# Nanobody design against a Bacillales XRE family regulator

Target, a DNA-binding XRE family transcriptional regulator from Bacillales: MGLTLKQARQLAGLTQKEVAEVLGVHTHTYMKWERNPEEMSVGTAKQFSRIVKVEVNEIFFEDQSNLIRQNGGEQYVG

Starting nanobody, numbered sequentially along the chain: QVKLEESGGGLVQAGGSLRLSCAASGSTSRIFLMGWFRQAPGKEREFVADILIIRDRTYYADSVKGRFTIYRDNYKNTVYLQMNSLKPEDTAVYYCNALVAGDLRDYWGQGTQVTVSS

Predicted complex (target, then binder):
Amino acid sequence: MGLTLKQARQLAGLTQKEVAEVLGVHTHTYMKWERNPEEMSVGTAKQFSRIVKVEVNEIFFEDQSNLIRQNGGEQYVG
Amino acid sequence: QVKLEESGGGLVQAGGSLRLSCAASGSTSRIFLMGWFRQAPGKEREFVADILIIRDRTYYADSVKGRFTIYRDNYKNTVYLQMNSLKPEDTAVYYCNALVAGDLRDYWGQGTQVTVSS
């Protein structure tokens, strides 16, 4: 069971504006990512993970059926 | 690019204190996260503490909470790690880390050795 981008941000106590500022994007760009997380690059997702203190593999970036991952051979969807 | 330089490591008796410093130089205006990781011999590098610059929000690993304090200098791109009540298990090389907005790579210092004798 994982977290959405919104859930992870809210648990970290950060606003959408604050996350956008630290990621170097406009607020509306980040807001779009919360609705369509598959548009977020893997590199940006890793930085997001560091900001909100939730591991990348515990954040859903697309339909849950497509997020099956294994250690040591993982496929990432960016 | 960003360069990180650690200092303040050394040998200390259990129960003692040390303060580590990490000075950032170069293109520092967009650093948004600075912090510390550590690596003991034979172990993986582990998170210790960091500070989110925009809010001065601090976060600590459970193993150091209440003993370590991270803070930054308002006038410099320098973060400090005050380490109190040190234990032998805190012995490690401590690495400064920084993230820069719009730059997808982590920046790392060369590390500073902390050795806590029993």

All structures and binding outcomes here come from computation, not from experiments.

## 1. Position 102

Q: How does the starting nanobody take p.Gly102Asp, in CDR3?

A: The mutant underperforms in silico. Gly102 only grazes target Leu23, and with aspartate the complex cannot be modelled reliably. This spot may have little room for a charged side chain. The start remains the running best.

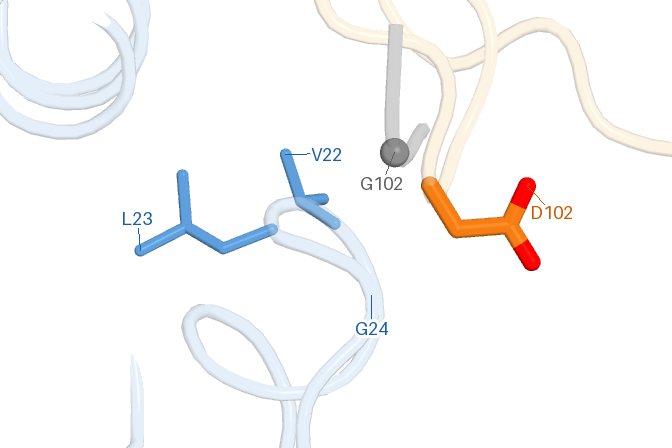
Binder p.Gly102Asp beside target Val22, Leu23 and Gly24, with the old side chain gray, the new one orange and target residues blue. In every panel, a dashed line is a polar contact in that particular model; the text counts only contacts that most of the models share.

## 2. Positions 30 and 59

Q: What follows from p.Arg30Ser + p.Tyr59Asn, in CDR1 and CDR2?

A: The modelled interaction gets much weaker, with no dependable placement. Arg30 hardly reaches target Gly24, whereas Tyr59 rests against target Lys53. Losing the ring is a plausible cause, though neither substitution is tested alone.

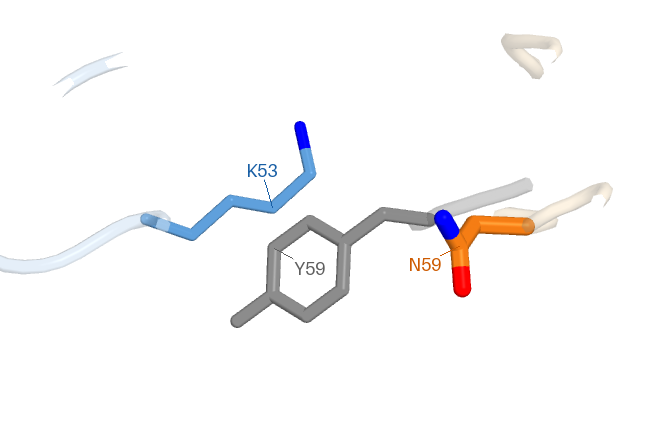
Binder p.Tyr59Asn with target Lys53.

## 3. Positions 52 and 59

Q: And p.Leu52Phe + p.Tyr59Ser, both in CDR2?

A: This pair is computed to be strongly unfavorable, leaving the binding mode uncertain. Phenylalanine may crowd the place where Leu52 meets target Leu14, or serine may be too small to cover target Lys53.

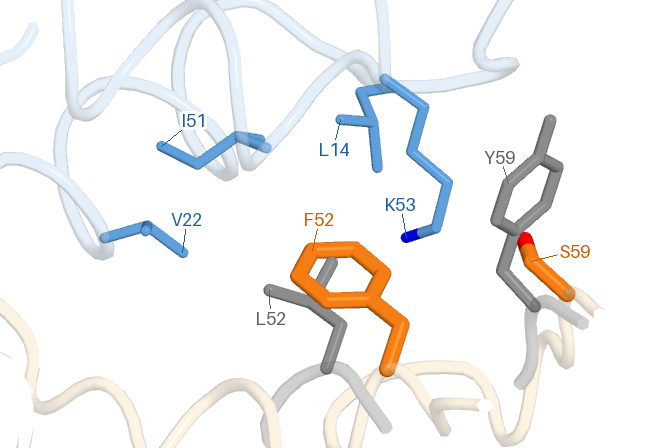
Binder p.Leu52Phe + p.Tyr59Ser with target Leu14, Val22, Ile51 and Lys53.

## 4. Position 104

Q: What does p.Leu104Glu do in CDR3?

A: It outperforms the start in silico and becomes the running best. Glutamate keeps leucine's contact with target Gly43 and adds hydrogen bonds to target Ser41 and Thr44, suggesting that this patch welcomes a polar group. Elsewhere, binder Asp50 gains a salt bridge to target Arg50, binder Leu99 meets target Gln47, and binder Gly102 bonds backbone to backbone with target Leu23.

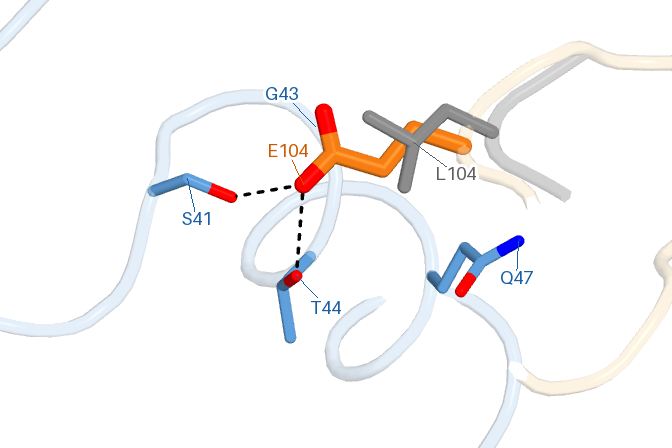
Binder p.Leu104Glu with target Ser41, Gly43, Thr44 and Gln47.

## 5. Position 32

Q: How does p.Phe32Val, in CDR1, compare with the running best?

A: The modelled interaction gets stronger, and valine is carried forward. Phenylalanine touches target Val22, Gln47 and Ile51, while valine keeps only Val22. Binder Asp50 also loses its bridge to target Arg50, and binder Arg57 sits near the similarly charged target Lys53. These contacts do not explain the gain; perhaps the ring is an awkward fit.

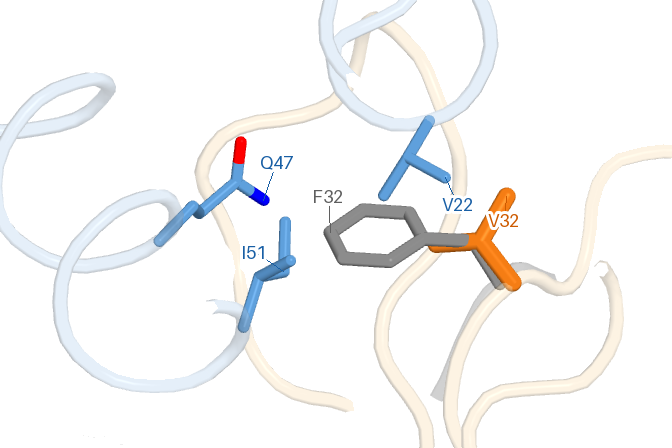
Binder p.Phe32Val with target Val22, Gln47 and Ile51.

## 6. Positions 32 and 104

Q: What comes of p.Val32Lys + p.Glu104Val?

A: The prediction is essentially level, so the running best stands. Lys32 keeps the contact with target Val22 and adds a salt bridge to target Glu21. Val104 still touches target Gly43 but cannot hydrogen-bond to Ser41 or Thr44 beside it. Amid other contact shifts, a gain and a loss may cancel.

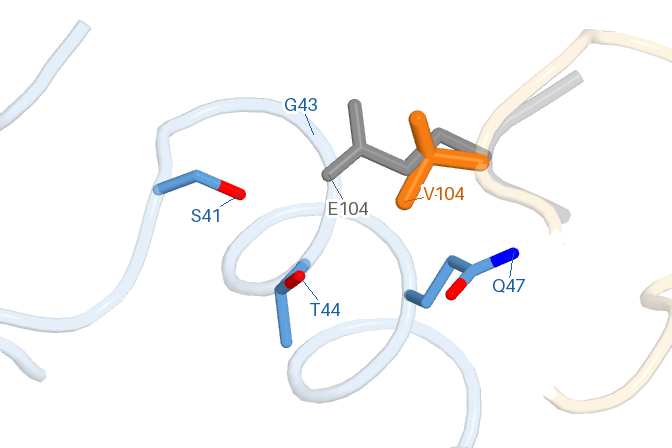
Binder p.Glu104Val with target Ser41, Gly43, Thr44 and Gln47.

## 7. Positions 52 and 104

Q: How do the conservative substitutions p.Leu52Ile + p.Glu104Asp fare?

A: They underperform badly in silico, and no trustworthy complex emerges. Leu52 lies against target Leu14, Val22 and Ile51, where isoleucine's earlier branching may fit poorly. The shorter aspartate might also fall short of target Ser41 and Thr44. Either could be responsible.

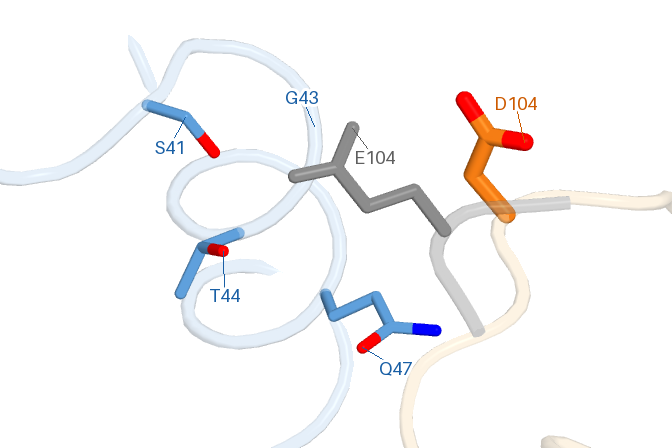
Binder p.Glu104Asp with target Ser41, Gly43, Thr44 and Gln47.

## 8. Positions 50 and 54

Q: What happens with p.Asp50Lys + p.Ile54Tyr, in CDR2?

A: The modelled interaction weakens sharply, and the nanobody's placement becomes doubtful. Lysine puts a positive charge where aspartate pairs with target Lys53. Tyrosine adds bulk where isoleucine nestles against target Glu18 and Val22. Repulsion and crowding are both possible causes.

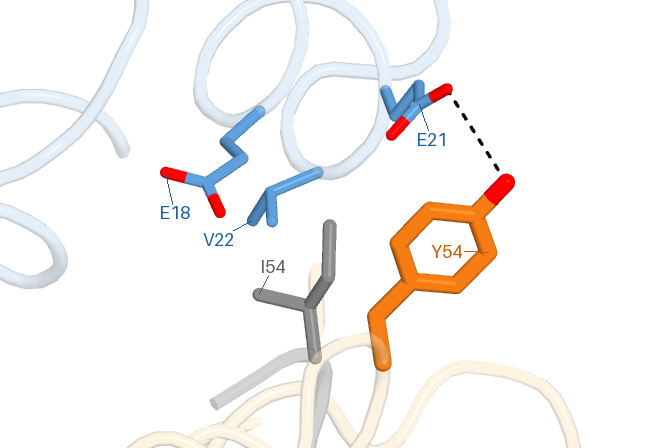
Binder p.Ile54Tyr with target Glu18, Glu21 and Val22.

## 9. Position 105

Q: What about a charge reversal in CDR3, p.Arg105Glu?

A: It makes little difference in silico and is not kept. Both side chains merely brush target Gln47, so this position probably lies outside the working interface.

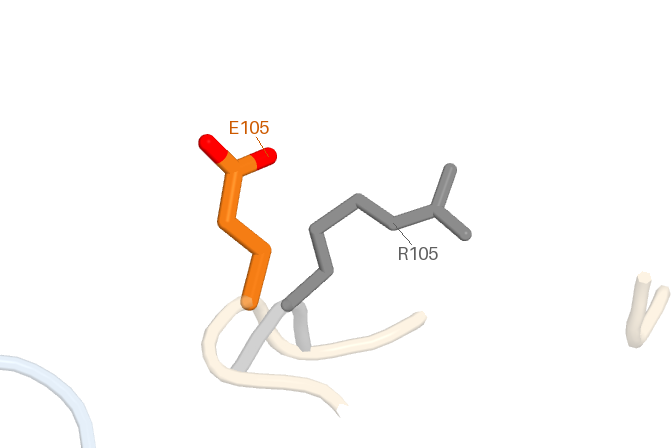
Binder p.Arg105Glu, with no target residue close enough to draw.

## 10. Positions 32 and 99

Q: How does p.Val32Lys + p.Leu99Ile, spanning CDR1 and CDR3, compare?

A: The pair is computed to be favorable and becomes the running best. Lys32 touches target Val22 and bridges to target Glu21, while Ile99 retains leucine's contacts with target Gln47 and Arg50. Binder Asp50 regains its bridge to target Arg50, and binder Leu33 replaces Leu52 against target Ile51. Binder Glu104 trades its bond to target Thr44 for a backbone hydrogen bond to target Gln47. The new charge pair plausibly helps, but neither substitution is isolated.

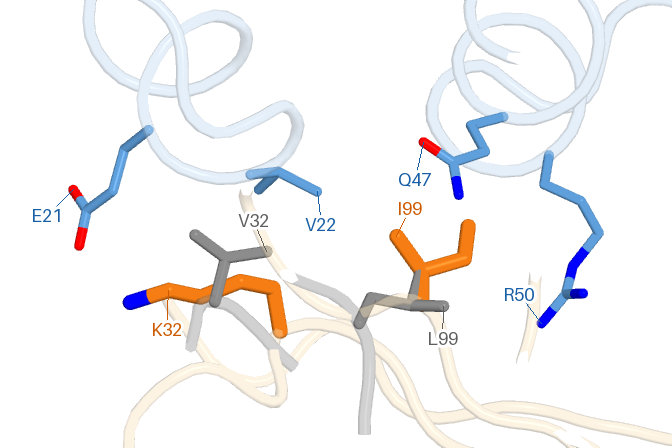
Binder p.Val32Lys + p.Leu99Ile with target Glu21, Val22, Gln47 and Arg50.

## 11. Position 101

Q: What is the effect of p.Ala101Leu, in CDR3?

A: The mutant underperforms by a wide margin in silico. Alanine skims target Glu21 through Gly24. Leucine presses against target Gly24, and neighboring binder Gly102 loses its backbone bond to target Leu23. The added bulk probably displaces the loop.

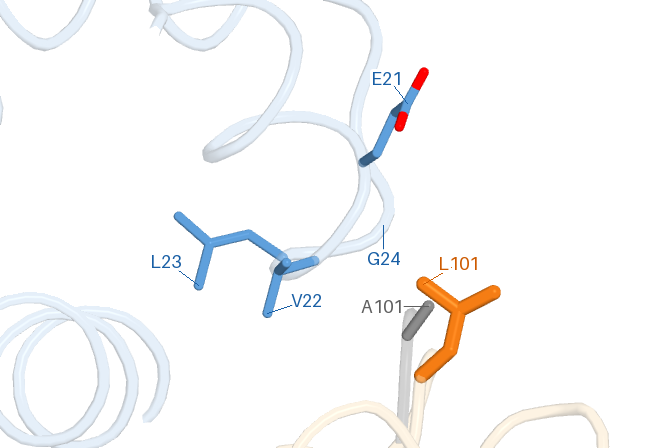
Binder p.Ala101Leu with target Glu21, Val22, Leu23 and Gly24.

## 12. Positions 59 and 103

Q: Where does p.Tyr59Phe + p.Asp103Tyr land?

A: Predicted binding holds steady, and the running best stays. Phe59 still leans on target Lys53, suggesting that the hydroxyl is dispensable. Position 103 bonds to target Gln47 through its backbone, which tyrosine does just as aspartate did.

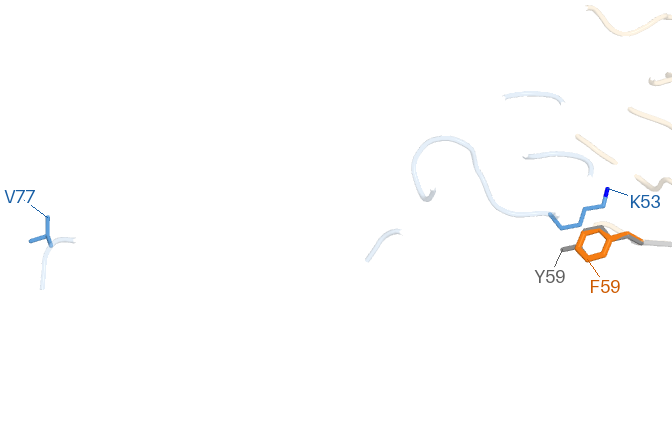
Binder p.Tyr59Phe with target Lys53 and Val77.

## 13. Positions 54 and 102

Q: What do p.Ile54Lys + p.Gly102Ser do together?

A: They are computed to be highly unfavorable. Ser102 keeps the backbone bond to target Leu23 and adds a hydrogen bond to target Gly24's backbone. Lys54 gives up isoleucine's contacts with target Glu18 and Val22 and bridges to target Glu21, which binder Lys32 releases. Binder Leu52 also leaves target Leu14 and Val22. The lost nonpolar contacts may outweigh the new bonds, though the blame cannot be divided.

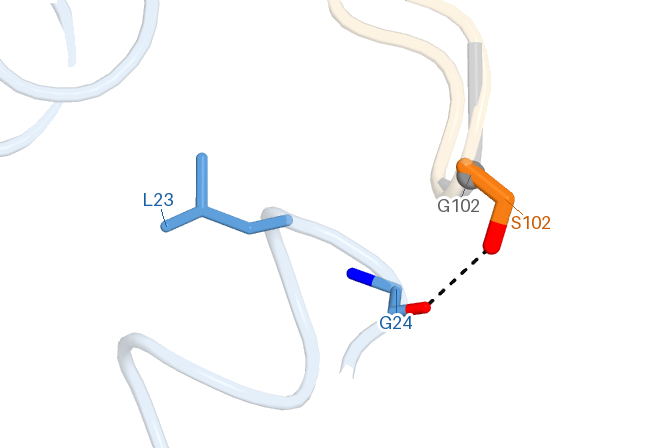
Binder p.Gly102Ser with target Leu23 and Gly24.

## 14. Position 104

Q: How does p.Glu104Ser alone fare?

A: The modelled interaction is about unchanged, and glutamate stays. Serine loses the hydrogen bond to target Ser41 but keeps the contact with target Gly43 and the backbone bond to target Gln47. In this background, neither the charge nor the Ser41 bond appears essential.

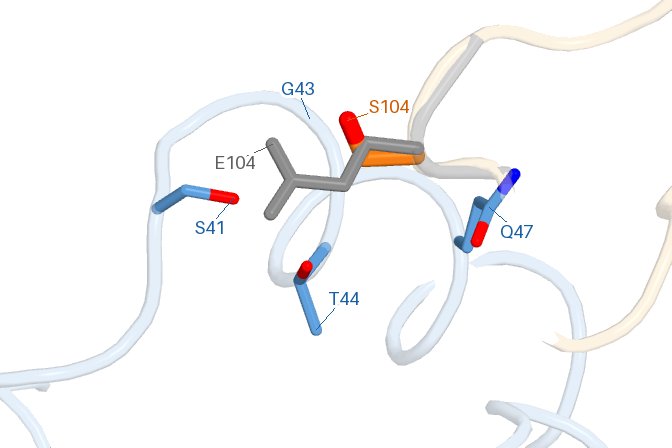
Binder p.Glu104Ser with target Ser41, Gly43, Thr44 and Gln47.

## 15. Position 57

Q: What does p.Arg57Trp bring to CDR2?

A: It roughly ties with the running best in silico and is not adopted. Arginine hydrogen-bonds to the backbone of target Ala12, whereas tryptophan lies across target Gly13 and Leu14. The broad ring contact seems to make up for the bond.

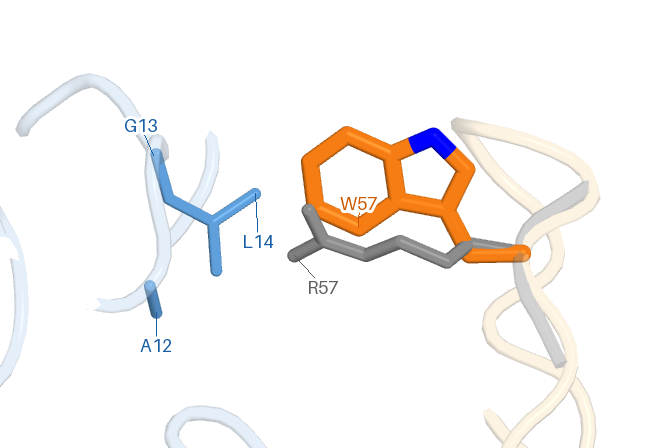
Binder p.Arg57Trp with target Ala12, Gly13 and Leu14.

## 16. Position 106

Q: What follows the CDR3 charge reversal p.Asp106Arg?

A: The modelled interaction gets weaker. Aspartate hydrogen-bonds to target Gln47 and forms a salt bridge with target Arg50. Arginine loses both and approaches the positive target Lys46, while binder Glu104 loses its backbone bond to target Gln47. This basic patch appears to prefer an acid.

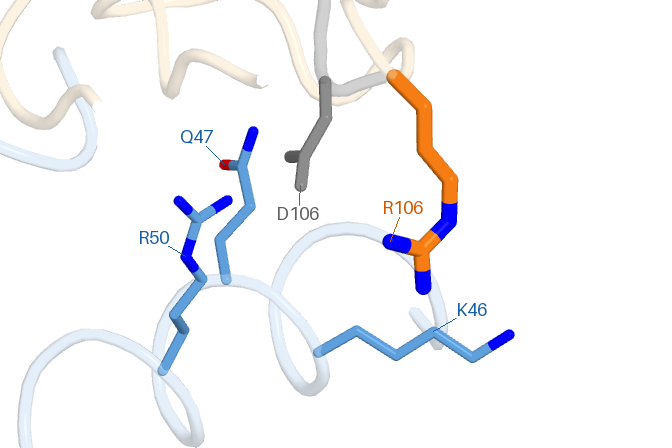
Binder p.Asp106Arg with target Lys46, Gln47 and Arg50.

## 17. Positions 104 and 106

Q: And the neutral polar pair p.Glu104Asn + p.Asp106Thr?

A: This mutant underperforms in silico. Asn104 keeps the contacts with target Ser41 and Gly43 but loses the backbone bond to target Gln47. Thr106 makes no lasting contact. Since serine is tolerated at 104, losing Asp106 is the likelier cause, though that is an inference.

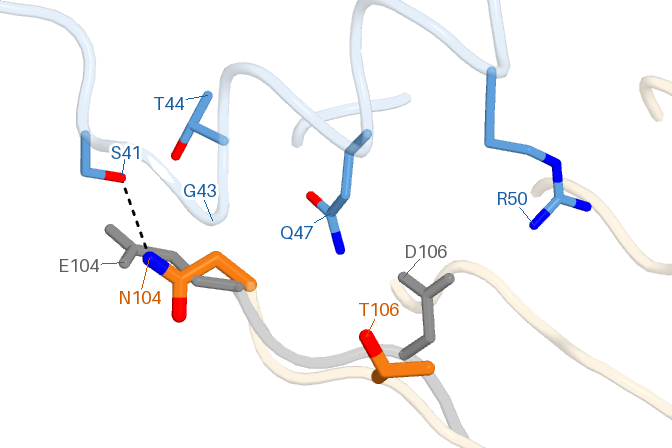
Binder p.Glu104Asn + p.Asp106Thr with target Ser41, Gly43, Thr44, Gln47 and Arg50.

## 18. Position 57

Q: How does p.Arg57Ile compare?

A: It is computed to be unfavorable. Isoleucine loses the bond to target Ala12 and scarcely reaches target Leu14. Given the tie with tryptophan, reach probably matters more here than charge.

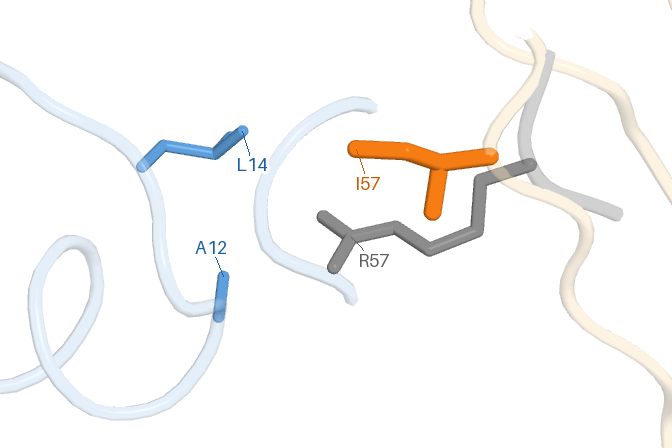
Binder p.Arg57Ile with target Ala12 and Leu14.

## 19. Positions 57 and 106

Q: What results from p.Arg57His + p.Asp106Gly?

A: The modelled interaction gets far weaker, and the running best stands. Neither new residue stays in touch with the target, so the bonds from these positions to target Ala12, Gln47 and Arg50 disappear. Binder Leu52 also leaves target Leu14. Both substitutions may contribute.

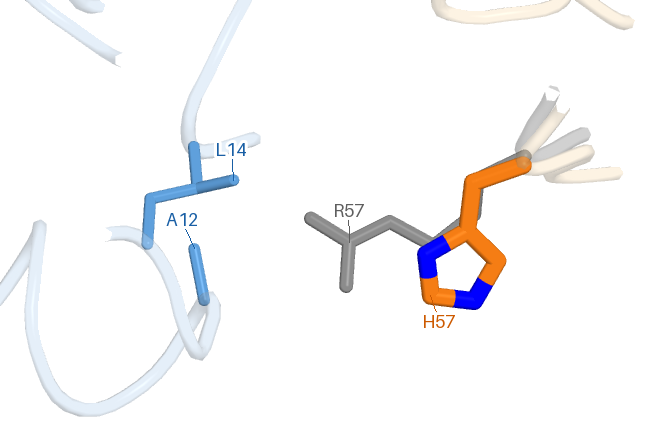
Binder p.Arg57His with target Ala12 and Leu14.

## The resulting design

The best design overall carries p.Phe32Lys + p.Leu99Ile + p.Leu104Glu. It far outperforms the start in silico, and its interface is predicted with confidence.

Final sequence: QVKLEESGGGLVQAGGSLRLSCAASGSTSRIKLMGWFRQAPGKEREFVADILIIRDRTYYADSVKGRFTIYRDNYKNTVYLQMNSLKPEDTAVYYCNAIVAGDERDYWGQGTQVTVSS

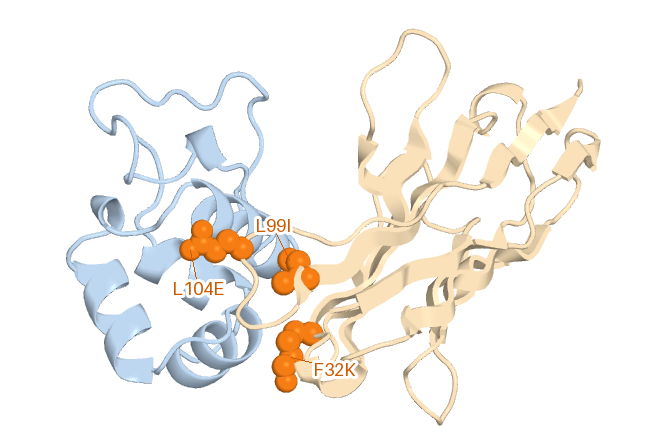
The whole final complex, with the target pale blue, the binder pale orange and side chains that differ from the start as orange spheres.

## What the target wants from a binder

The predictions favor acids facing the target's basic residues: binder Asp106 at target Arg50, and binder Asp50 between target Arg50 and Lys53. Binder Leu33, Phe37, Asn97 and Ile99 complete the surroundings of target Arg50. On the acidic side, binder Lys32 pairs with target Glu21 and binder Arg55 with target Glu18. Of the contacts named here, those of binder positions 33, 37, 55 and 97 are untested by substitution.

Around target Leu14 and Val22, the models favor retaining aliphatic binder Leu52 and Ile54, along with an aromatic ring at binder 59 against target Lys53, although this evidence comes from paired substitutions. Binder 57 does best with a far-reaching side chain, arginine or tryptophan. In CDR3, the favored choices are small Ala101 and Gly102 beside target Leu23, and a polar glutamate or serine at 104. Binder positions 103 and 105 appear permissive.

The predictions argue against bulk at binder 101, aspartate at 102, shorter side chains at 57, phenylalanine at 32 and removal of the acid at 106. They also suggest avoiding new contacts that come at the expense of the CDR2 nonpolar patch or the CDR3 backbone bonds.